The surface that this nanobody covers is mostly helical, with a hydrophobic stretch bordered by charged side chains and loops. It belongs to a DUF3861 domain-containing protein from Alphaproteobacteria. All the structures and binding outcomes we will see come from computation, not measurement.

Here is the target: MAHTYRVTVERLEGGVPSAADEALVFQTTNHDDLFKILSAVRQKQLLAEDETAEFTIGLKLFAEVLMRHRADPPFKELFPHIGSFMKSLKR

And here is the starting nanobody: QVQLQESGGGLVQAGGSLRLSCAASGNTEGVDDMGWYRQAPGKEREFVAGIRDERTNYADSVKGRFTISRDNAKNTVYLQMNSLKPEDTAVYYCAAIRSEWWDEYWGQGTQVTVSS

Computed backbone of the complex, before any changes:
Amino acid sequence: MAHTYRVTVERLEGGVPSAADEALVFQTTNHDDLFKILSAVRQKQLLAEDETAEFTIGLKLFAEVLMRHRADPPFKELFPHIGSFMKSLKR
Amino acid sequence: QVQLQESGGGLVQAGGSLRLSCAASGNTEGVDDMGWYRQAPGKEREFVAGIRDERTNYADSVKGRFTISRDNAKNTVYLQMNSLKPEDTAVYYCAAIRSEWWDEYWGQGTQVTVSS
């Protein structure tokens, strides 16, 4: 079952959203519960706490797109390497 | 775990057709990506076709000739192979990927032989 998320990216200036830039907002669908994956990555203790969310969200959003295009260049060439990375990360 | 069972391989003349089936059983939760790979003698295993939800992907060498589909029950994937060529001769493997960490599951393979 797929999970749907809203992703918002806001440029910050002095700790507040930039008045000059609109936020990037998009919806994405992922086959995984990203919060469950976040907890799993945190438990591996590979990264600092603030890097864990950055890594997890980046990884899973990227992997979802990569899986959709695994037969198409340039994604095709990367697909097996990400698979190998995922395998080593699980351990 | 996940068990994959291929069927439908065999011997066929060039220009002919075959339909491969792959039935998945066991713990299939989170297994949304399924597909077919093939390996000819002396060559590396290569991707043939994949299906994830309603999206399909094909290797250039089979586009227009092969069609991947999924049963409504969602535990069986098919590969319809038309206009077969001797170059399609290979052991065809069903594969599935669990989305969480991209764990791969493989069937035992089914031989497809295309005679000229």

Residues are numbered sequentially along each chain, without an antibody scheme. Each design is made from, and compared with, the best one so far, which we call the parent.

## Design 1: CDR2 and CDR3

We begin with R52→K + E100→V. Binder R52 hydrogen-bonds to target H31, lies against M67 and forms a salt bridge with E64. Binder E100 touches target I37, and its backbone hydrogen-bonds to target D32 and K60.

With these changes, the binder is predicted to bind far less strongly, so we keep the start. No reliable pose emerges, which leaves us without new contacts to inspect or a way to apportion the blame.

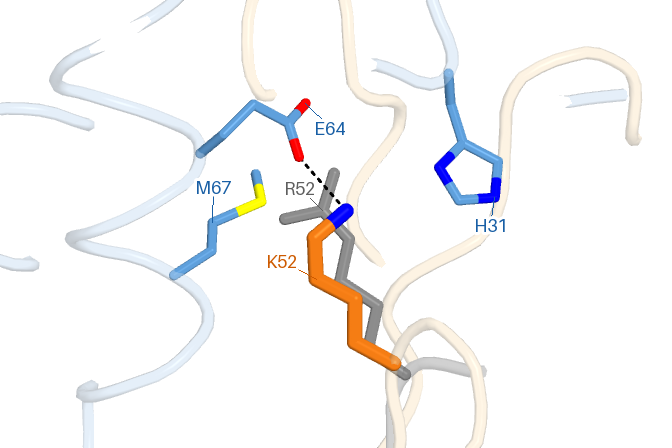
R52→K near target H31, E64 and M67, with the old side chain gray, the new one orange and the target's residues blue. Dashes in these pictures mark polar contacts in a single prediction; only those that persist from model to model count as bonds in the text.

## Design 2: Position 99

Next comes S99→H, in CDR3. The serine hydrogen-bonds to target D32 and, through its backbone, to K60.

Predicted binding improves, and this becomes the parent. Histidine keeps both bonds and also packs against target H31 and D32, although binder E100 loses its backbone bond to that aspartate. The ring probably helps by covering more of the loop while remaining polar.

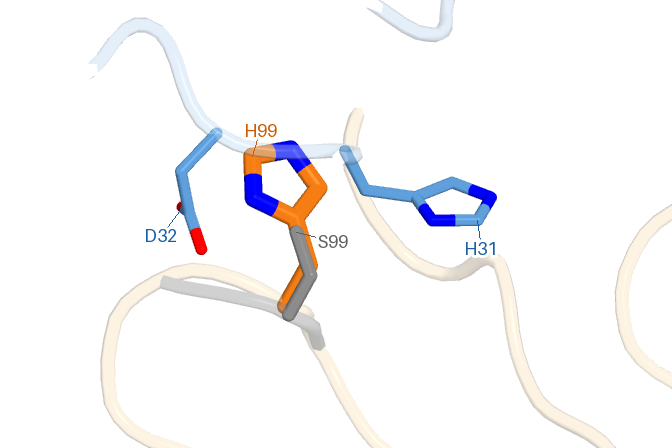
S99→H beside target H31 and D32.

## Design 3: Position 32

Now take D32→M in the binder's CDR1, where the aspartate rests against target H31.

For this variant, the modelled interface binds worse, and we set it aside. Methionine reaches target M67 as well as H31, but binder R52 now sits close to the like-charged target R68. Perhaps the aspartate helps balance that arginine, and the added packing cannot make up for losing it.

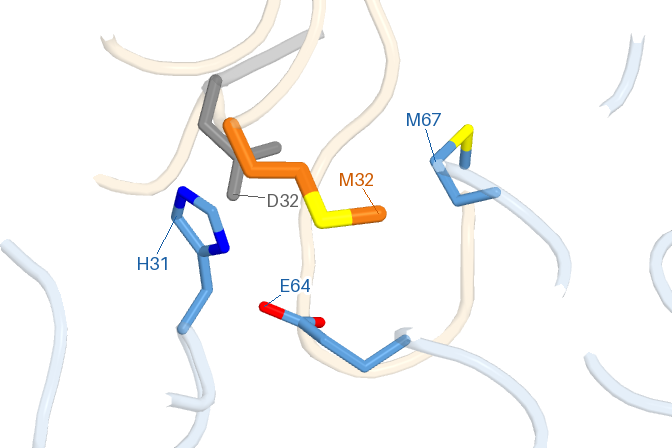
Binder D32→M with target H31, E64 and M67.

## Design 4: Position 55

In CDR2, R55→Y replaces an arginine that lies against target R68, positive beside positive.

With tyrosine present, the binder's predicted hold stays about the same, so the parent stands. The ring still packs on R68 and the charge pairing is gone, so any repulsion there may cost little.

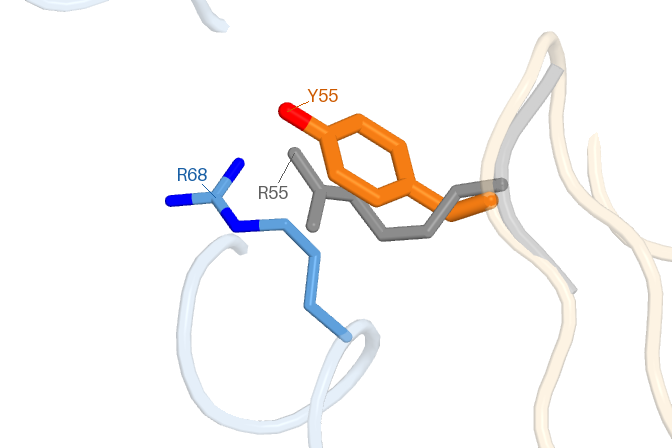
R55→Y next to target R68.

## Design 5: Positions 32 and 58

Here we have D32→Y + Y58→S. Binder D32 contacts target H31, while binder Y58 only grazes target A71.

Changed this way, the binder is expected to bind less strongly, and neither change is kept. Y32 packs on target H31 and M67, and S58 remains at the fringe. The echo of design 3 suggests that losing the aspartate is costly in this parent, though the serine may contribute.

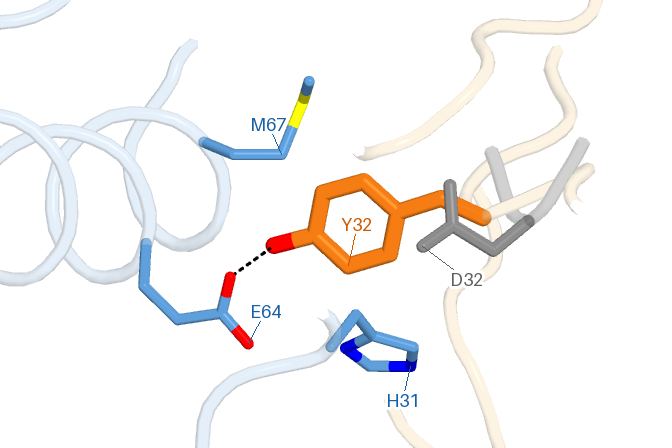
Binder D32→Y with target H31, E64 and M67.

## Design 6: Positions 33 and 55

Consider D33→E + R55→Y. Binder D33 touches target M67 and makes a salt bridge with R70, and binder R55 lies against target R68.

Computed binding improves, and both changes go forward. The new residues keep the same partners. Since R55→Y alone makes little difference to the same parent, the glutamate is the likelier source of the gain. Its extra methylene may let it meet R70 at a better angle.

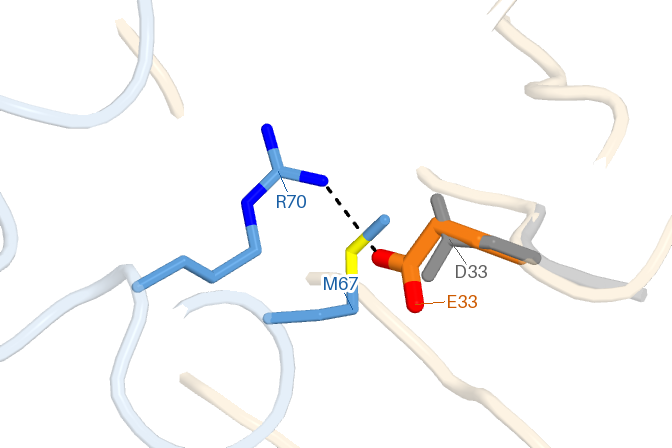
Binder D33→E with target M67 and R70.

## Design 7: Two sites in CDR3

We turn to I97→V + D103→G. Binder I97 packs against target M67 and F79, and binder D103 forms a salt bridge with target K90.

This variant is predicted to bind far worse, and the parent stays. The complex has no dependable pose. Valine trims a hydrophobic side chain, while glycine removes a charge and makes the loop more flexible, so either could be responsible.

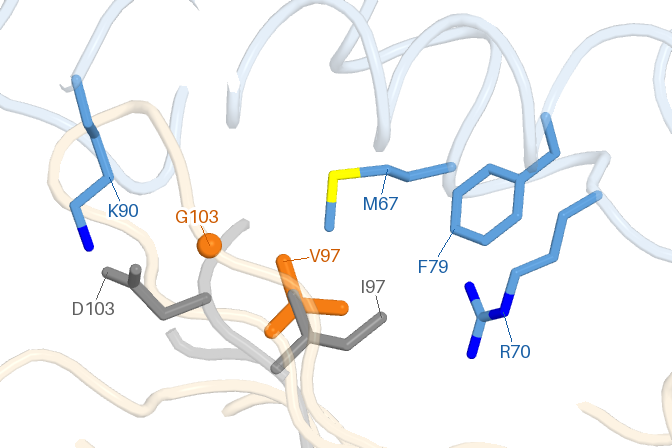
I97→V + D103→G with target M67, R70, F79 and K90.

## Design 8: Positions 33 and 55 again

The changes are E33→Y + Y55→D. Binder E33 touches target M67 and pairs with R70, and binder Y55 covers target R68.

With both present, the modelled hold loosens sharply, so we discard them. Y33 hydrogen-bonds to R70 and lies against it, but gives up the salt bridge and the M67 contact. D55 finds no lasting partner, and binder F47 and N57 no longer pack on R70. The arginine seems to prefer an acidic partner, though the lost ring at 55 may matter too.

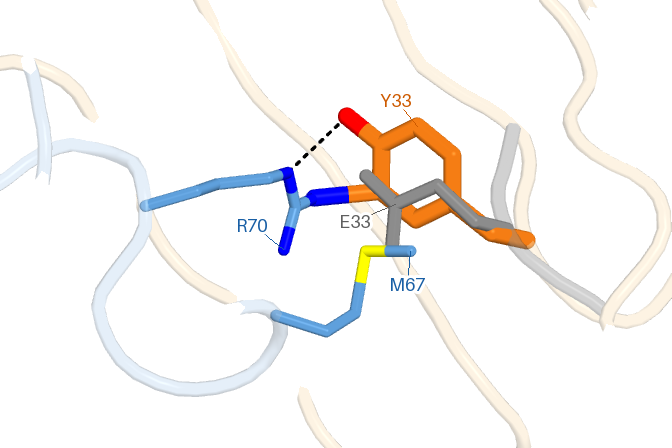
E33→Y with target M67 and R70.

## Design 9: Positions 52 and 100

Next is R52→Q + E100→Y. Binder R52 engages target H31, E64 and M67. Binder E100 touches target I37 and bonds to K60 through its backbone.

So changed, the binder is predicted to bind less strongly, and the parent remains. Q52 retains only packing on H31. Y100 spreads over target D32, K36 and I37, with backbone bonds to D32 and K60, but binder H99 loses its own contacts with those two. The tyrosine may be gaining at its neighbor's expense, while glutamine supplies less than arginine does.

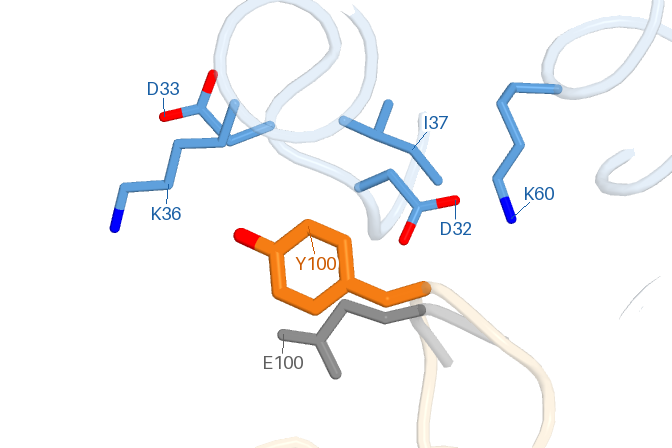
E100→Y among target D32, D33, K36, I37 and K60.

## Design 10: Positions 32 and 52

Now we combine D32→M + R52→M. Binder D32 rests on target H31, which binder R52 also contacts, along with M67 and its salt-bridge partner E64.

Predicted binding improves, making this the new parent. Both methionines pack on target H31 and M67, and M52 also reaches R68. Binder N57 gains hydrogen bonds to the backbone of target R70 and A71, and framework K63 pairs with target D72. Meanwhile binder F47, I97 and W102 lose contact with target A71, F79 and L66, respectively.

Remember that D32→M alone fares worse in an earlier parent. Plausibly the aspartate becomes dispensable once the arginine is gone, leaving two flexible, nonpolar side chains to share one patch.

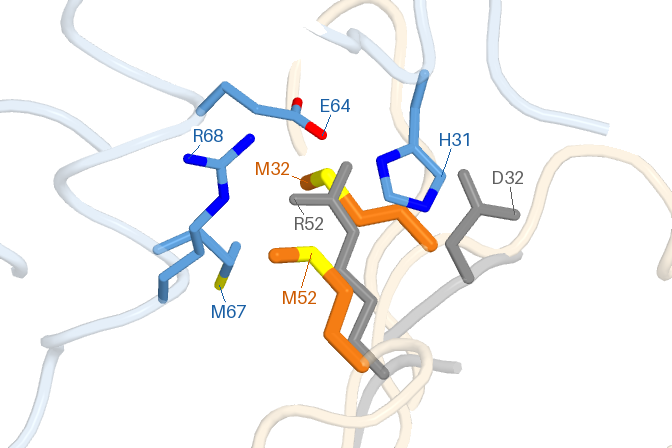
Binder R52→M + D32→M with target H31, E64, M67 and R68.

## Design 11: Positions 52 and 99

Take M52→R + H99→A. Binder M52 lies against target H31, M67 and R68. Binder H99 packs on target H31 and D32 and hydrogen-bonds to both, as well as to K60.

The modelled interface binds far worse, and we keep the parent. R52 bonds to the backbone of M67 but sits near positive R68, without recovering its bridge to E64. Binder N57 loses its bonds to target R70 and A71, and A99 keeps only the H31 packing and K60 bond. As in design 3, arginine at 52 seems ill suited to methionine at 32, although the alanine is a second suspect.

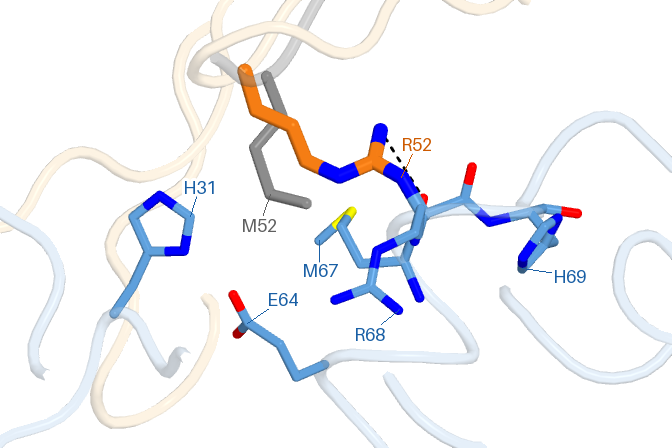
M52→R with target H31, E64, M67, R68 and H69.

## Design 12: Positions 55 and 58

Here the pair is Y55→W + Y58→N. Binder Y55 rests on target R68, and binder Y58 just brushes target A71.

With these in place, the expected hold is much the same, and the parent continues. Both new residues make the same contacts as the old. Apparently a larger ring adds little over R68, and position 58 is peripheral.

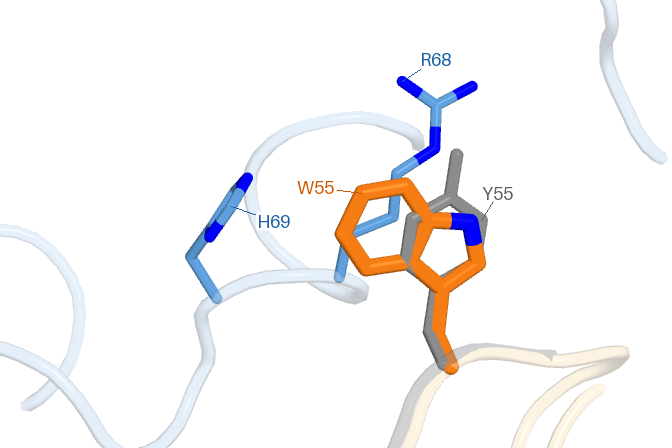
Y55→W beside target R68 and H69.

## Design 13: Positions 57 and 99

We come to N57→S + H99→A. Binder N57 hydrogen-bonds to the backbone of target M67, R68, R70 and A71, while binder H99 engages target H31, D32 and K60.

This binder is predicted to bind about as strongly, so the parent stays. Yet S57 only skims its former partners, and A99 touches just H31. Binder E100 regains a backbone bond to target D32, though their charges are now close. The contacts do not explain so little change. Still, alanine is tolerated here, which points toward M52→R as the main trouble in design 11.

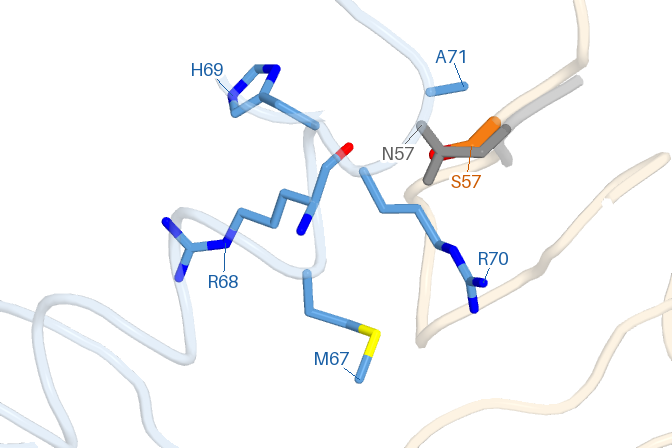
N57→S along target M67, R68, H69, R70 and A71.

## Design 14: Positions 57 and 104

Next we have N57→D + E104→D. Binder N57 bonds to the target backbone around R70, and binder E104 makes a salt bridge with target K87.

Computed binding is reduced, and neither change goes forward. D104 preserves the bridge, and binder W102 adds a backbone bond to K87. D57 keeps its bonds to R70 and A71, loses those to M67 and R68, and brings a negative charge near target D72. Since serine is tolerated, that charge is a likelier culprit than the missing bonds.

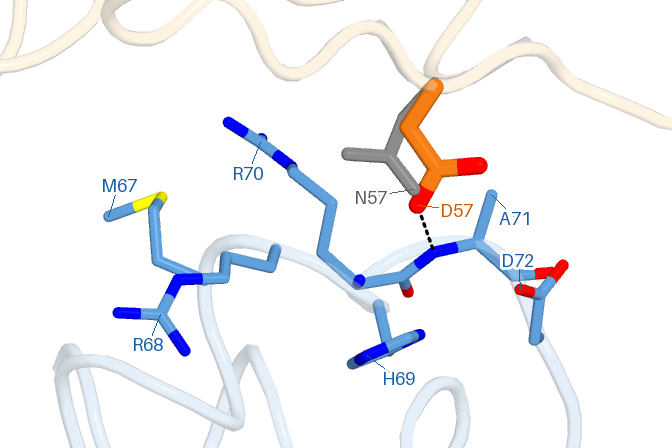
N57→D with target M67, R68, H69, R70, A71 and D72.

## Design 15: Positions 57 and 97

Now consider N57→R + I97→V. Binder N57 nestles against target H69, R70 and A71, and binder I97 touches target M67.

For this variant, the interface is predicted to bind far worse, and the parent stands. R57 bonds only to the backbone of M67 and lies against R68. V97 still touches M67, but binder K63 loses its bridge to target D72. Arginine may be too long for this site. However, I97→V also appears in design 7, so the valine is under suspicion too.

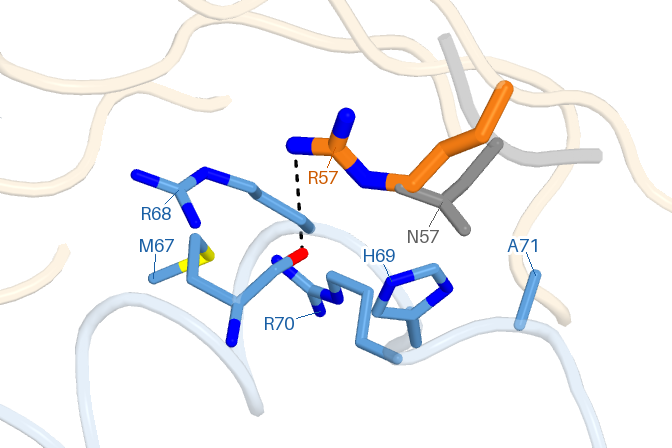
N57→R along target M67, R68, H69, R70 and A71.

## Design 16: Positions 101 and 104

Here we make W101→A + E104→Q. Binder W101 packs against target I37, L89 and K90, and binder E104 pairs with target K87.

With both present, the predicted hold loosens, and we retain the parent. A101 reaches only K90, and Q104 has no stable contact. Binder W102 gains target L66 but loses G83, and binder D103 stops packing on K90. Losing hydrophobic cover and losing a salt bridge could each explain the decline.

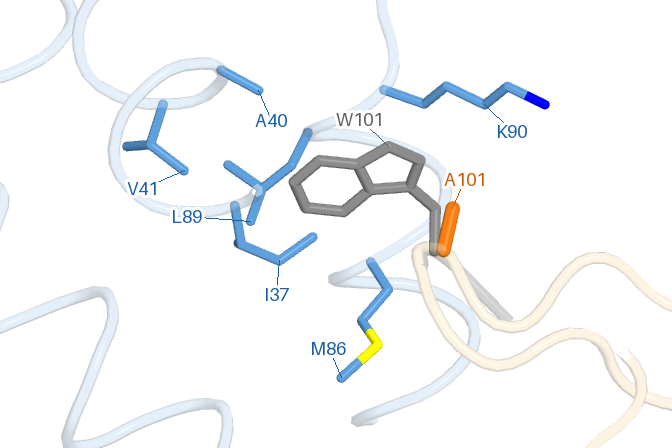
W101→A with target I37, A40, V41, M86, L89 and K90.

## What the predictions favor

The best overall is design 10, carrying D32→M + D33→E + R52→M + R55→Y + S99→H. It has a confidently modelled interface and is predicted to bind far better than the start.

Its sequence is: QVQLQESGGGLVQAGGSLRLSCAASGNTEGVMEMGWYRQAPGKEREFVAGIMDEYTNYADSVKGRFTISRDNAKNTVYLQMNSLKPEDTAVYYCAAIRHEWWDEYWGQGTQVTVSS

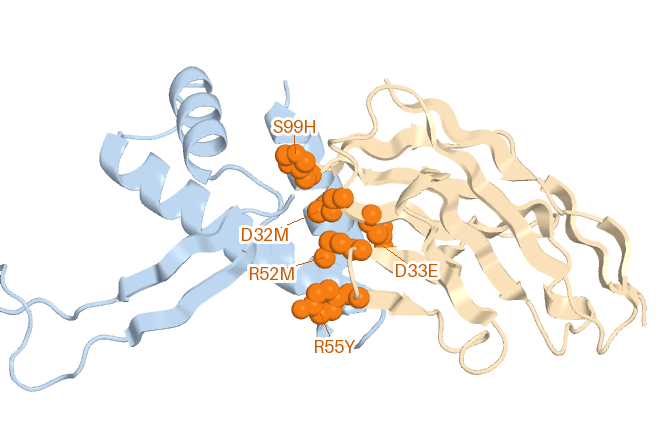
The final complex, with the target pale blue, the binder pale orange and side chains that differ from the start as orange spheres.

The predictions favor nonpolar cover for target M67: binder methionines at 32 and 52, taken together, alongside I97. In CDR3, W101 covers target I37 and L89, while W102, never varied here, lies across A63, M67, F79, I82, G83 and M86.

Around that core, they favor acidic binder residues facing the target's positive charges: E33 for R70, D103 for K90 and E104 for K87, although the last two are never tested alone. Binder position 55 accepts an aromatic ring over target R68, and 57 suits a small, neutral, polar side chain. Histidine at 99 helps early but may be dispensable later.

The things to avoid, by these predictions, are arginine at binder position 52 without the aspartate at 32, and probably either charge at 57. Be wary, too, of shrinking I97 or W101, or of giving up the acid at 33.